Biochemist: The target is UPF0102 protein LBMAG06_06950 from Actinomycetota: MTAHERAVVRMARARWAEDLVASTYQRDGYEIIARNWHCREGELDIVAVLQEARVKTIVVVEVRARASNYFGSALESVTPAKQKKLRSAAKKFLAKQSINYSAVRFDVASVMGVKIEIVRDAF
The starting nanobody, numbered sequentially along its chain, is: EVQLVESGGGLVQTGGSLRLSCTASGSTFSLRSQGWYRQVPGTQYELVAGIDSNGFILYEDSVKGRFTISRDNAKNTLYLQMNSLKPEDTGMYYCAGHPRSSLRTSWGQGTQVTVSS

Predicted structure:
């Protein structure tokens, strides 16, 4: 397999991972309000909303596709530098919204093959 | 938005076979990918097999060599051929379509697969 072919497979797997995570959140009662939102500060893979009674939580989900033999946690894959970029991008995203909200939560979802590990409120 | 209806589930003994079908009531042109998911109640959904618009196929490791996903675009139907079934394959199987431009995944209502010893 050439390097080009490996890159194509990696990109397809990343898209599948993101689709799987978004579908899981949707089935768990979240409303997906953005995907692949970008600004100069960074990118947001998935932005979701969870409404629990009067509490509206904005949930930013970072999606990490991993090889099936990976054993580390989802949280370990998001560096402090990446966390800062995600917080900055989320702040810019929310500044452009006309949404009242009570909280912002950052989740990390690791996809290994077709299995998901979700760390809620990861940072 | 595409409506999806699954069929072909049932009760089967270990080692048996089932073929699941998922018929779309609308055009599947807008879908980036389609797949079969399964769930035991109270657990997370897992992708069993998926196929994208370019024909790239992904299987869960435990079903490789036993399950085959295929698509008949003329009939707007997605299939999952399930051979050498095991009790751990028991679950509710859902067909899903992932749109190119919509934030919302289309889900079927599910079809039960039960594999007994």
């Amino acid at each position: 397999m050439t390097a080009h072919e490996r890159a194509v497979v990696r990109m397809a797997r990343a898209r599948w991972a993101e689709d799987l995570v978004a579908s899981t959140y949707q089935r768990d009662g979240y409303e997906i309000i953005a995907r692949n939102w970008h600004c100069r500060e960074g990118e947001l893979d998935i932005v979701a909303v969870l409404q629990e009674a009067r509490v509206k939580t904005i949930v930013v989900v970072e999606v990490r596709a991993r090889a099936s033999n990976y054993f580390g946690s989802a949280l370990e894959s998001v560096t402090p530098a990446k966390q800062k970029k995600l917080r900055s991008a989320a702040k810019k995203f929310l500044a452009k919204q006309s949404i009242n909200y009570s909280a912002v939560r950052f989740d990390v979802a690791s996809v290994m093959g077709v299995k998901i590990e979700i760390v809620r409120d990861a940072f | 938005e595409v409506q999806l209806v699954e069929s072909g589930g049932g009760l089967v003994q270990t080692g048996g076979s089932l073929r699941l079908s998922c018929t779309a009531s609308g055009s599947t042109f807008s879908l980036r990918s389609q797949g079969w998911y399964r769930q035991v109640p109270g657990t997370q959904y897992e992708l069993v097999a998926g196929i994208d618009s370019n024909g790239f196929i992904l299987y869960e490791d435990s079903v490789k060599g036993r399950f085959t996903i295929s698509r008949d675009n003329a009939k707007n139907t997605l299939y999952l051929q399930m051979n050498s079934l095991k009790p751990e394959d028991t679950g509710m199987y859902y067909c899903a379509g992932h749109p190119r431009s919509s934030l919302r995944t289309s889900w079927g209502q599910g079809t039960q697969v039960t594999v007994s010893s």

Structural biologist: All structures and binding effects here are computed rather than measured, and may be mistaken.

Biochemist: The first candidate swaps binder F to I at position 56 and H to K at 98. What happens?

Structural biologist: Predicted affinity decreases. Originally, F56 in CDR2 rests against target V9, A12 and W16, while H98 in CDR3 contacts target D19 and hydrogen-bonds to S23. The variant cannot be placed reliably, so its contacts are unknown. The starting design remains the running best.

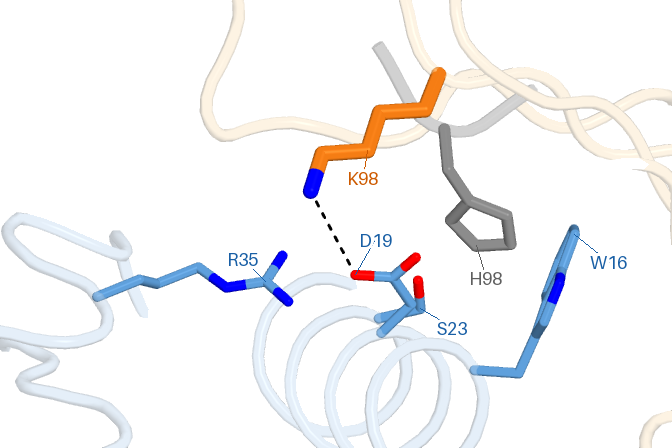
H to K at binder position 98 near target W16, D19, S23 and R35, with the old side chain gray, the new orange and target residues blue. The close-ups each come from a single predicted structure, whose polar contacts are dashed; only those that persist from model to model count as bonds in the text.

Biochemist: What about G to W at 50 with H to N at 98?

Structural biologist: The pair is predicted to be deleterious. G50 in CDR2 only grazes target W16, and tryptophan adds considerable bulk, but with no dependable model I cannot blame either swap.

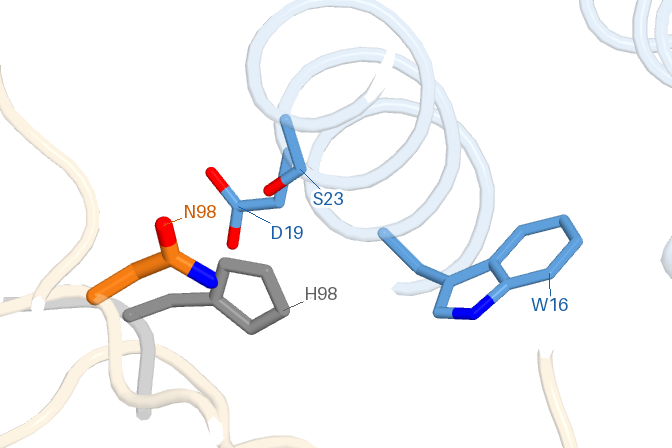
H to N at 98, with target W16, D19 and S23.

Biochemist: And Y to F at 59?

Structural biologist: That is predicted to be neutral, and is not kept. Y59 in CDR2 has no consistent target contact, and F59 merely brushes target V114, so the hydroxyl seems unimportant. Binder H98 also loses its hydrogen bond to S23.

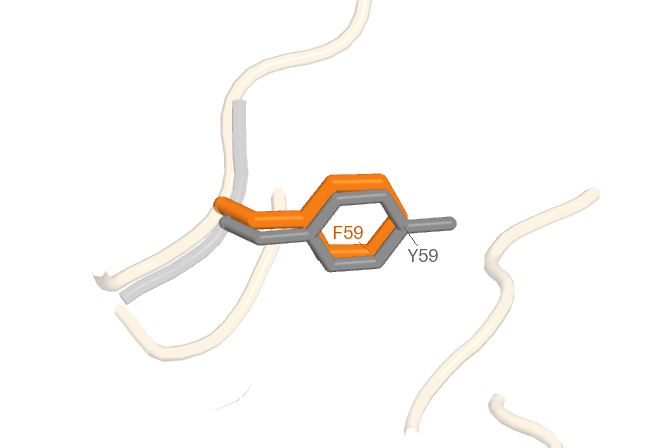
Y to F at 59, with no target residue near enough to draw.

Biochemist: Next, S to Y at 33, Q to L at 34 and T to N at 105?

Structural biologist: Predicted affinity decreases. In CDR1, S33 lies against target W16 and Q34 skims it. T105 in CDR3 hydrogen-bonds to target S23 and, through backbone, to Q26. The variant's placement is too uncertain to show what survives.

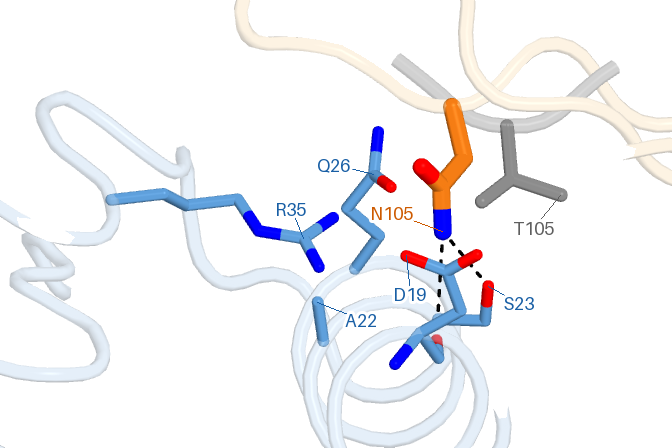
T to N at 105, with target D19, A22, S23, Q26 and R35.

Biochemist: How about S to W at 33 with R to Q at 104?

Structural biologist: Predicted affinity is essentially unchanged, so neither stays. W33 keeps the target W16 contact and adds a hydrogen bond to D19. Where R104 grazed target Q26, Q104 rests against it and hydrogen-bonds to I32's backbone. Binder H98 and T105 loosen their hold on S23, perhaps cancelling those gains.

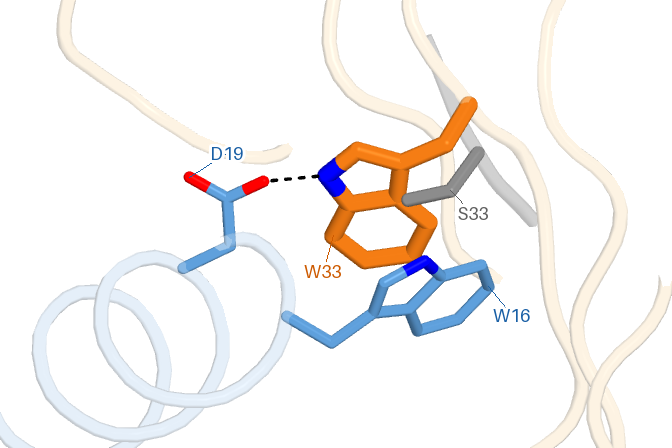
S to W at 33, with target W16 and D19.

Biochemist: G to L at 50, D to M at 52 and H to Y at 98?

Structural biologist: Together they are predicted to be deleterious. G50 and D52 sit at the fringe of target W16, and H98 beside D19 and S23. All grow larger, so crowding is possible, but no trustworthy complex emerges to confirm it.

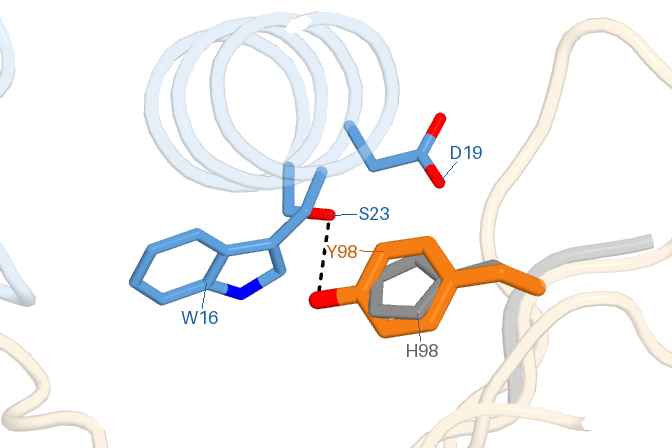
H to Y at 98, with target W16, D19 and S23.

Biochemist: Y to K at 59 with T to R at 105?

Structural biologist: Predicted affinity decreases, again without a reliable arrangement. Y59 has little target contact to lose, whereas T105 nestles against target S23, where a long arginine might not fit. The starting design is still the running best.

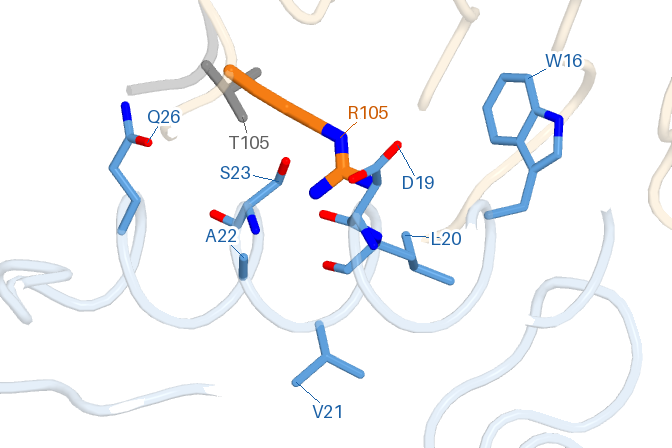
T to R at 105, overlaid on the earlier design's pose, with target W16, D19, L20, V21, A22, S23 and Q26.

Biochemist: What does H to N at 98 do alone?

Structural biologist: Predicted affinity increases greatly, making this the running best. Like histidine, N98 contacts target D19 and hydrogen-bonds to S23, so the contacts don't explain the gain; perhaps the smaller amide fits more easily. This also implicates W50 in the earlier pair's decline.

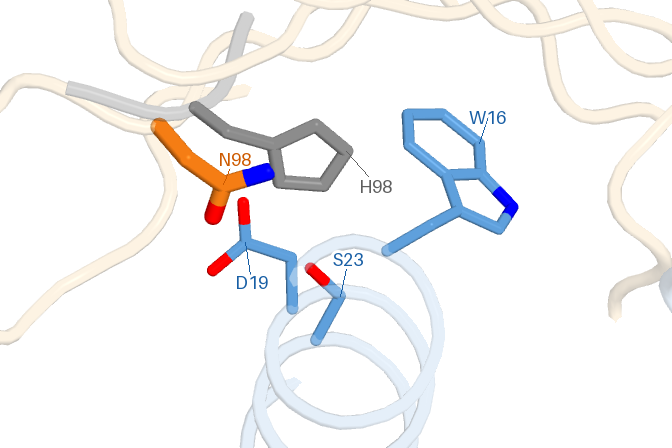
H to N at 98, with target W16, D19 and S23.

Biochemist: Then N to A at 54?

Structural biologist: It is predicted to be deleterious and is dropped. N54 in CDR2 lightly touches target R15, while alanine makes no lasting contact. So faint a loss hardly explains the result.

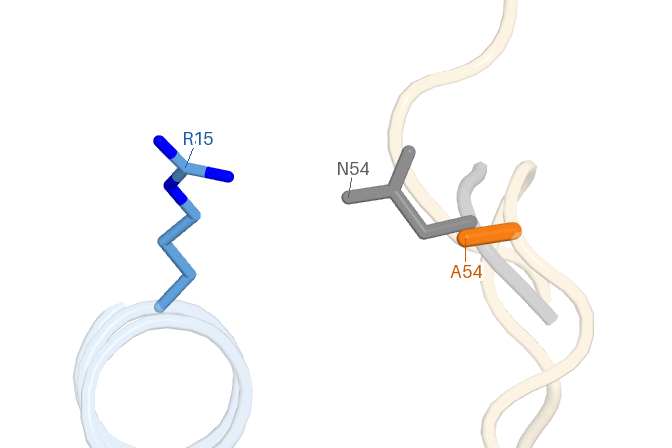
N to A at 54, with target R15.

Biochemist: L to E at 58 with L to I at 103?

Structural biologist: These are predicted to be beneficial, and both carry forward. E58 in CDR2 retains leucine's contact with target W16, reaches G113 and forms a salt bridge with R13, so acid seems to suit this basic spot. I103 in CDR3 still lies along target I32, I33 and R35, but leaves A34. Elsewhere, binder D61 pairs with target K115, while binder R32 approaches the similarly charged R15.

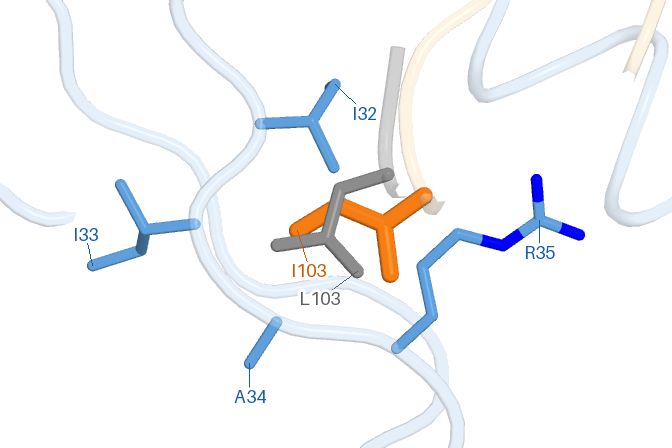
L to I at 103, with target I32, I33, A34 and R35.

Biochemist: G to I at 50, F to I at 56 and E to T at 58?

Structural biologist: Predicted affinity decreases sharply. I50 and I56 both press on target W16, but binder S33 and L47 lose it. Uncharged T58 gives up the R13 salt bridge, and the D61 bridge to target K115 goes too. Displaced packing and lost charge pairing may both matter.

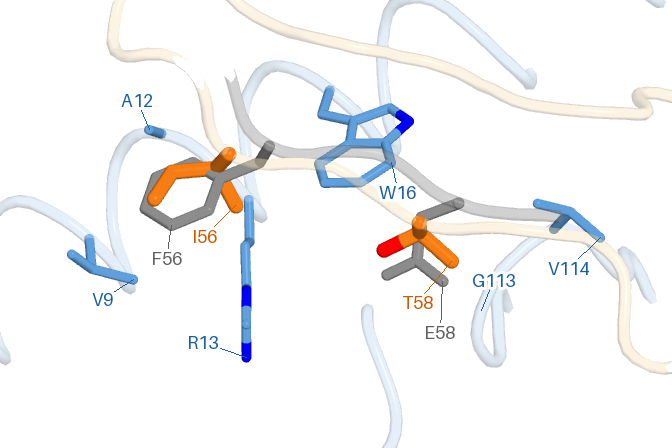
E to T at 58 and F to I at 56, with target V9, A12, R13, W16, G113 and V114.

Biochemist: What if only 103 goes back, I to L?

Structural biologist: The reversal is predicted to be deleterious, so isoleucine stays. Leucine regains target A34, but the salt bridges from binder E58 to target R13 and binder R104 to target E31 disappear. Isoleucine's branching near the backbone may position the binder better.

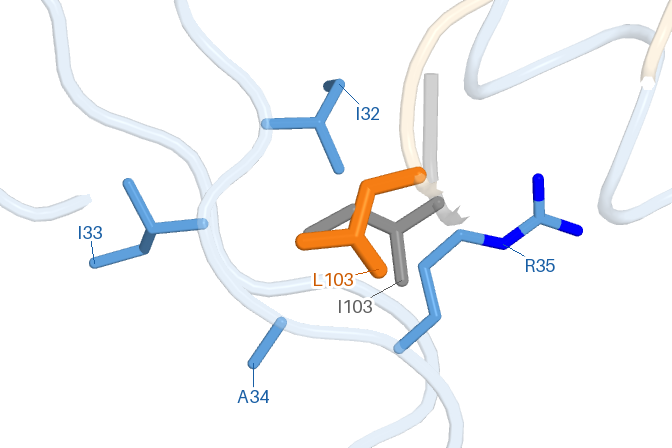
I to L at 103, with target I32, I33, A34 and R35.

Biochemist: S to T at 33, S to E at 53 and N to V at 54?

Structural biologist: Predicted affinity increases, and all three join the running best. T33 keeps serine's target W16 contact and the D19 hydrogen bond it has by now, packing closer to D19. Position 53, previously out of contact, meets target A12 and forms a salt bridge with R15. V54 settles against A12, and binder D52 pairs with R13. Charge complementarity plausibly helps, though no swap is isolated.

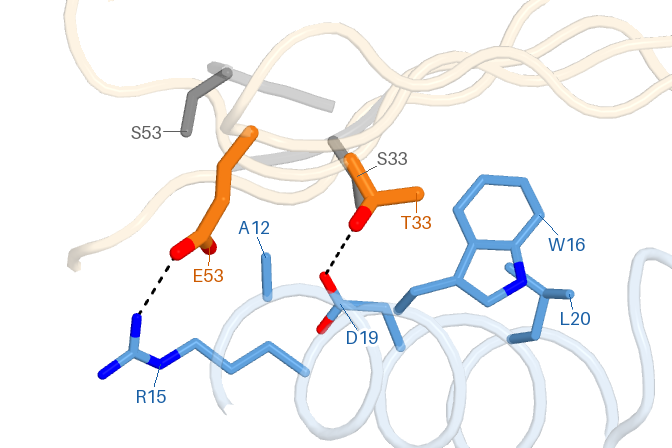
S to T at 33 and S to E at 53, with target A12, R15, W16, D19 and L20.

Biochemist: T to F at 33 with G to F at 50?

Structural biologist: That is predicted to be strongly deleterious. F33 loses threonine's hold on target W16 and D19, and has no hydroxyl for hydrogen bonding. F50 lies against W16 and L20, but binder L47 loses W16 and D52 loses its R13 bridge. The rings may wedge the surfaces apart.

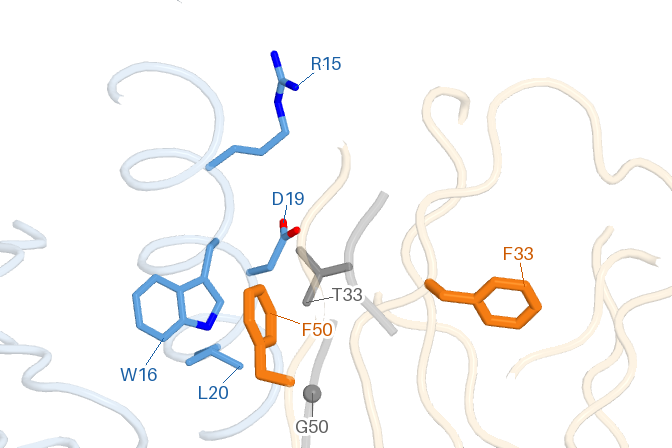
T to F at 33 and G to F at 50, with target R15, W16, D19 and L20.

Biochemist: F to I at 56 with R to H at 104?

Structural biologist: This candidate is predicted to be beneficial and becomes the running best. I56 leans on target R13, as F56 does by this stage. H104 turns arginine's glancing contact into a hydrogen bond with the target I32 backbone. That bond may help, although Q104 made it in a neutral candidate.

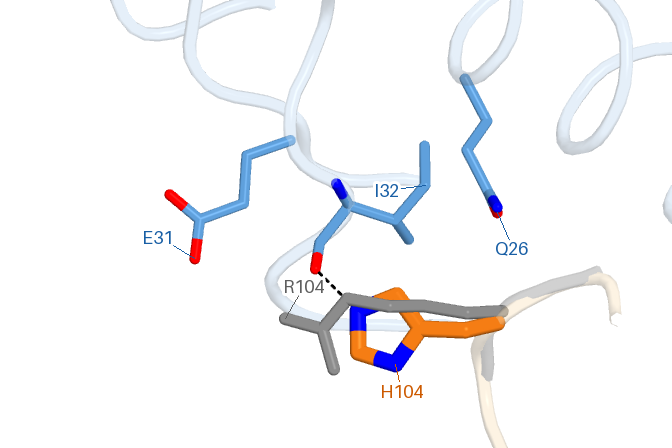
R to H at 104, with target Q26, E31 and I32.

Biochemist: D to Q at 52 with V to M at 54?

Structural biologist: Predicted affinity decreases, so neither is kept. Q52 still touches target W16 but lacks the charge to pair with R13, and binder E58 loses its R13 bridge too. M54 reaches target V8 instead of A12. Weakened charge pairing is a plausible cause.

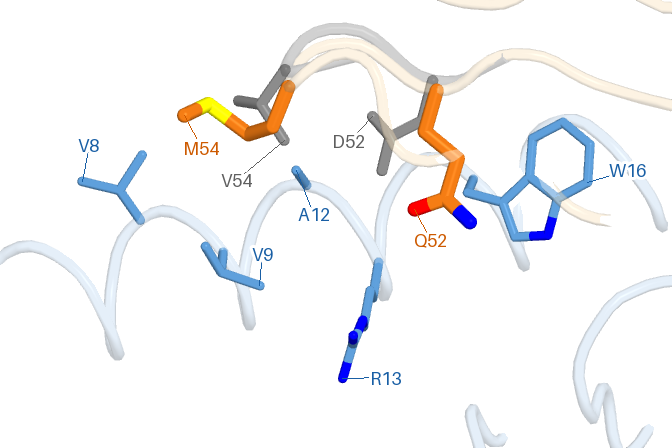
D to Q at 52 and V to M at 54, with target V8, V9, A12, R13 and W16.

Biochemist: R to N at 32, I to F at 51 and I to M at 103?

Structural biologist: Predicted affinity decreases steeply. Binder R32 in CDR1 forms a salt bridge with target D19, which N32 scarcely reaches. Position 51 only skims W16 either way, and M103 keeps isoleucine's contacts while adding target A34. The lost bridge is my main suspect, though the other swaps could contribute.

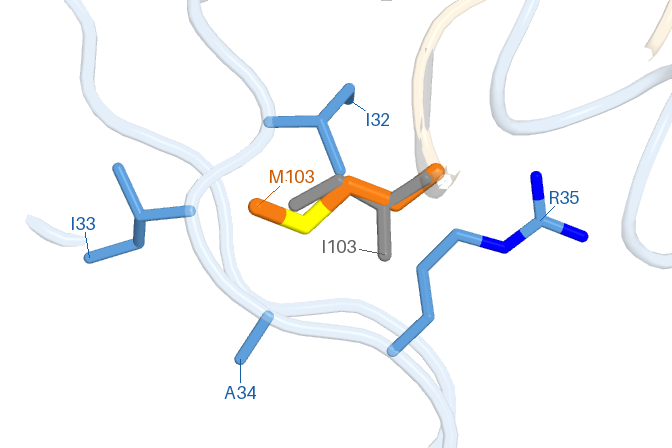
I to M at 103, with target I32, I33, A34 and R35.

Biochemist: Which design is best overall?

Structural biologist: The running best carrying T33, E53, V54, I56, E58, N98, I103 and H104. Its predicted affinity is far above the start's, and its interface is modelled with confidence: EVQLVESGGGLVQTGGSLRLSCTASGSTFSLRTQGWYRQVPGTQYELVAGIDEVGIIEYEDSVKGRFTISRDNAKNTLYLQMNSLKPEDTGMYYCAGNPRSSIHTSWGQGTQVTVSS

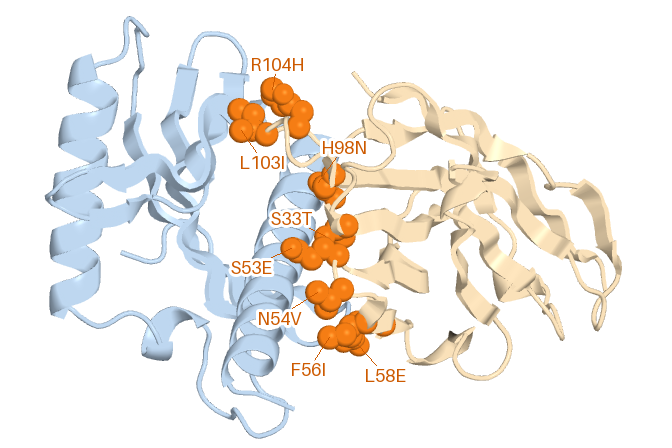
The whole final complex, target pale blue and binder pale orange, with side chains that differ from the start as orange spheres.

Biochemist: So what does this target want?

Structural biologist: The predictions favor charge matching along its helix: binder acids at 52 and 58 for target R13, another at 53 for R15, and arginine at 32 for D19. They favor small polar side chains at 33, 98 and 105, hydrogen-bonding to D19 and S23, with N98 the clearest single gain.

Compact hydrophobic residues suit 54 and 56, against target A12 and R13. Isoleucine beats leucine at 103 along the target strand, where H104 bonds to I32's backbone. Framework L47 covers target W16, L20 and V114, while Y45 and W107 rest on R27.

They disfavor bulk at 50 and removing the charge at 32, 52 or 58, although those swaps always come with others. Extra packing is no help in these models when it displaces existing contacts or breaks salt bridges.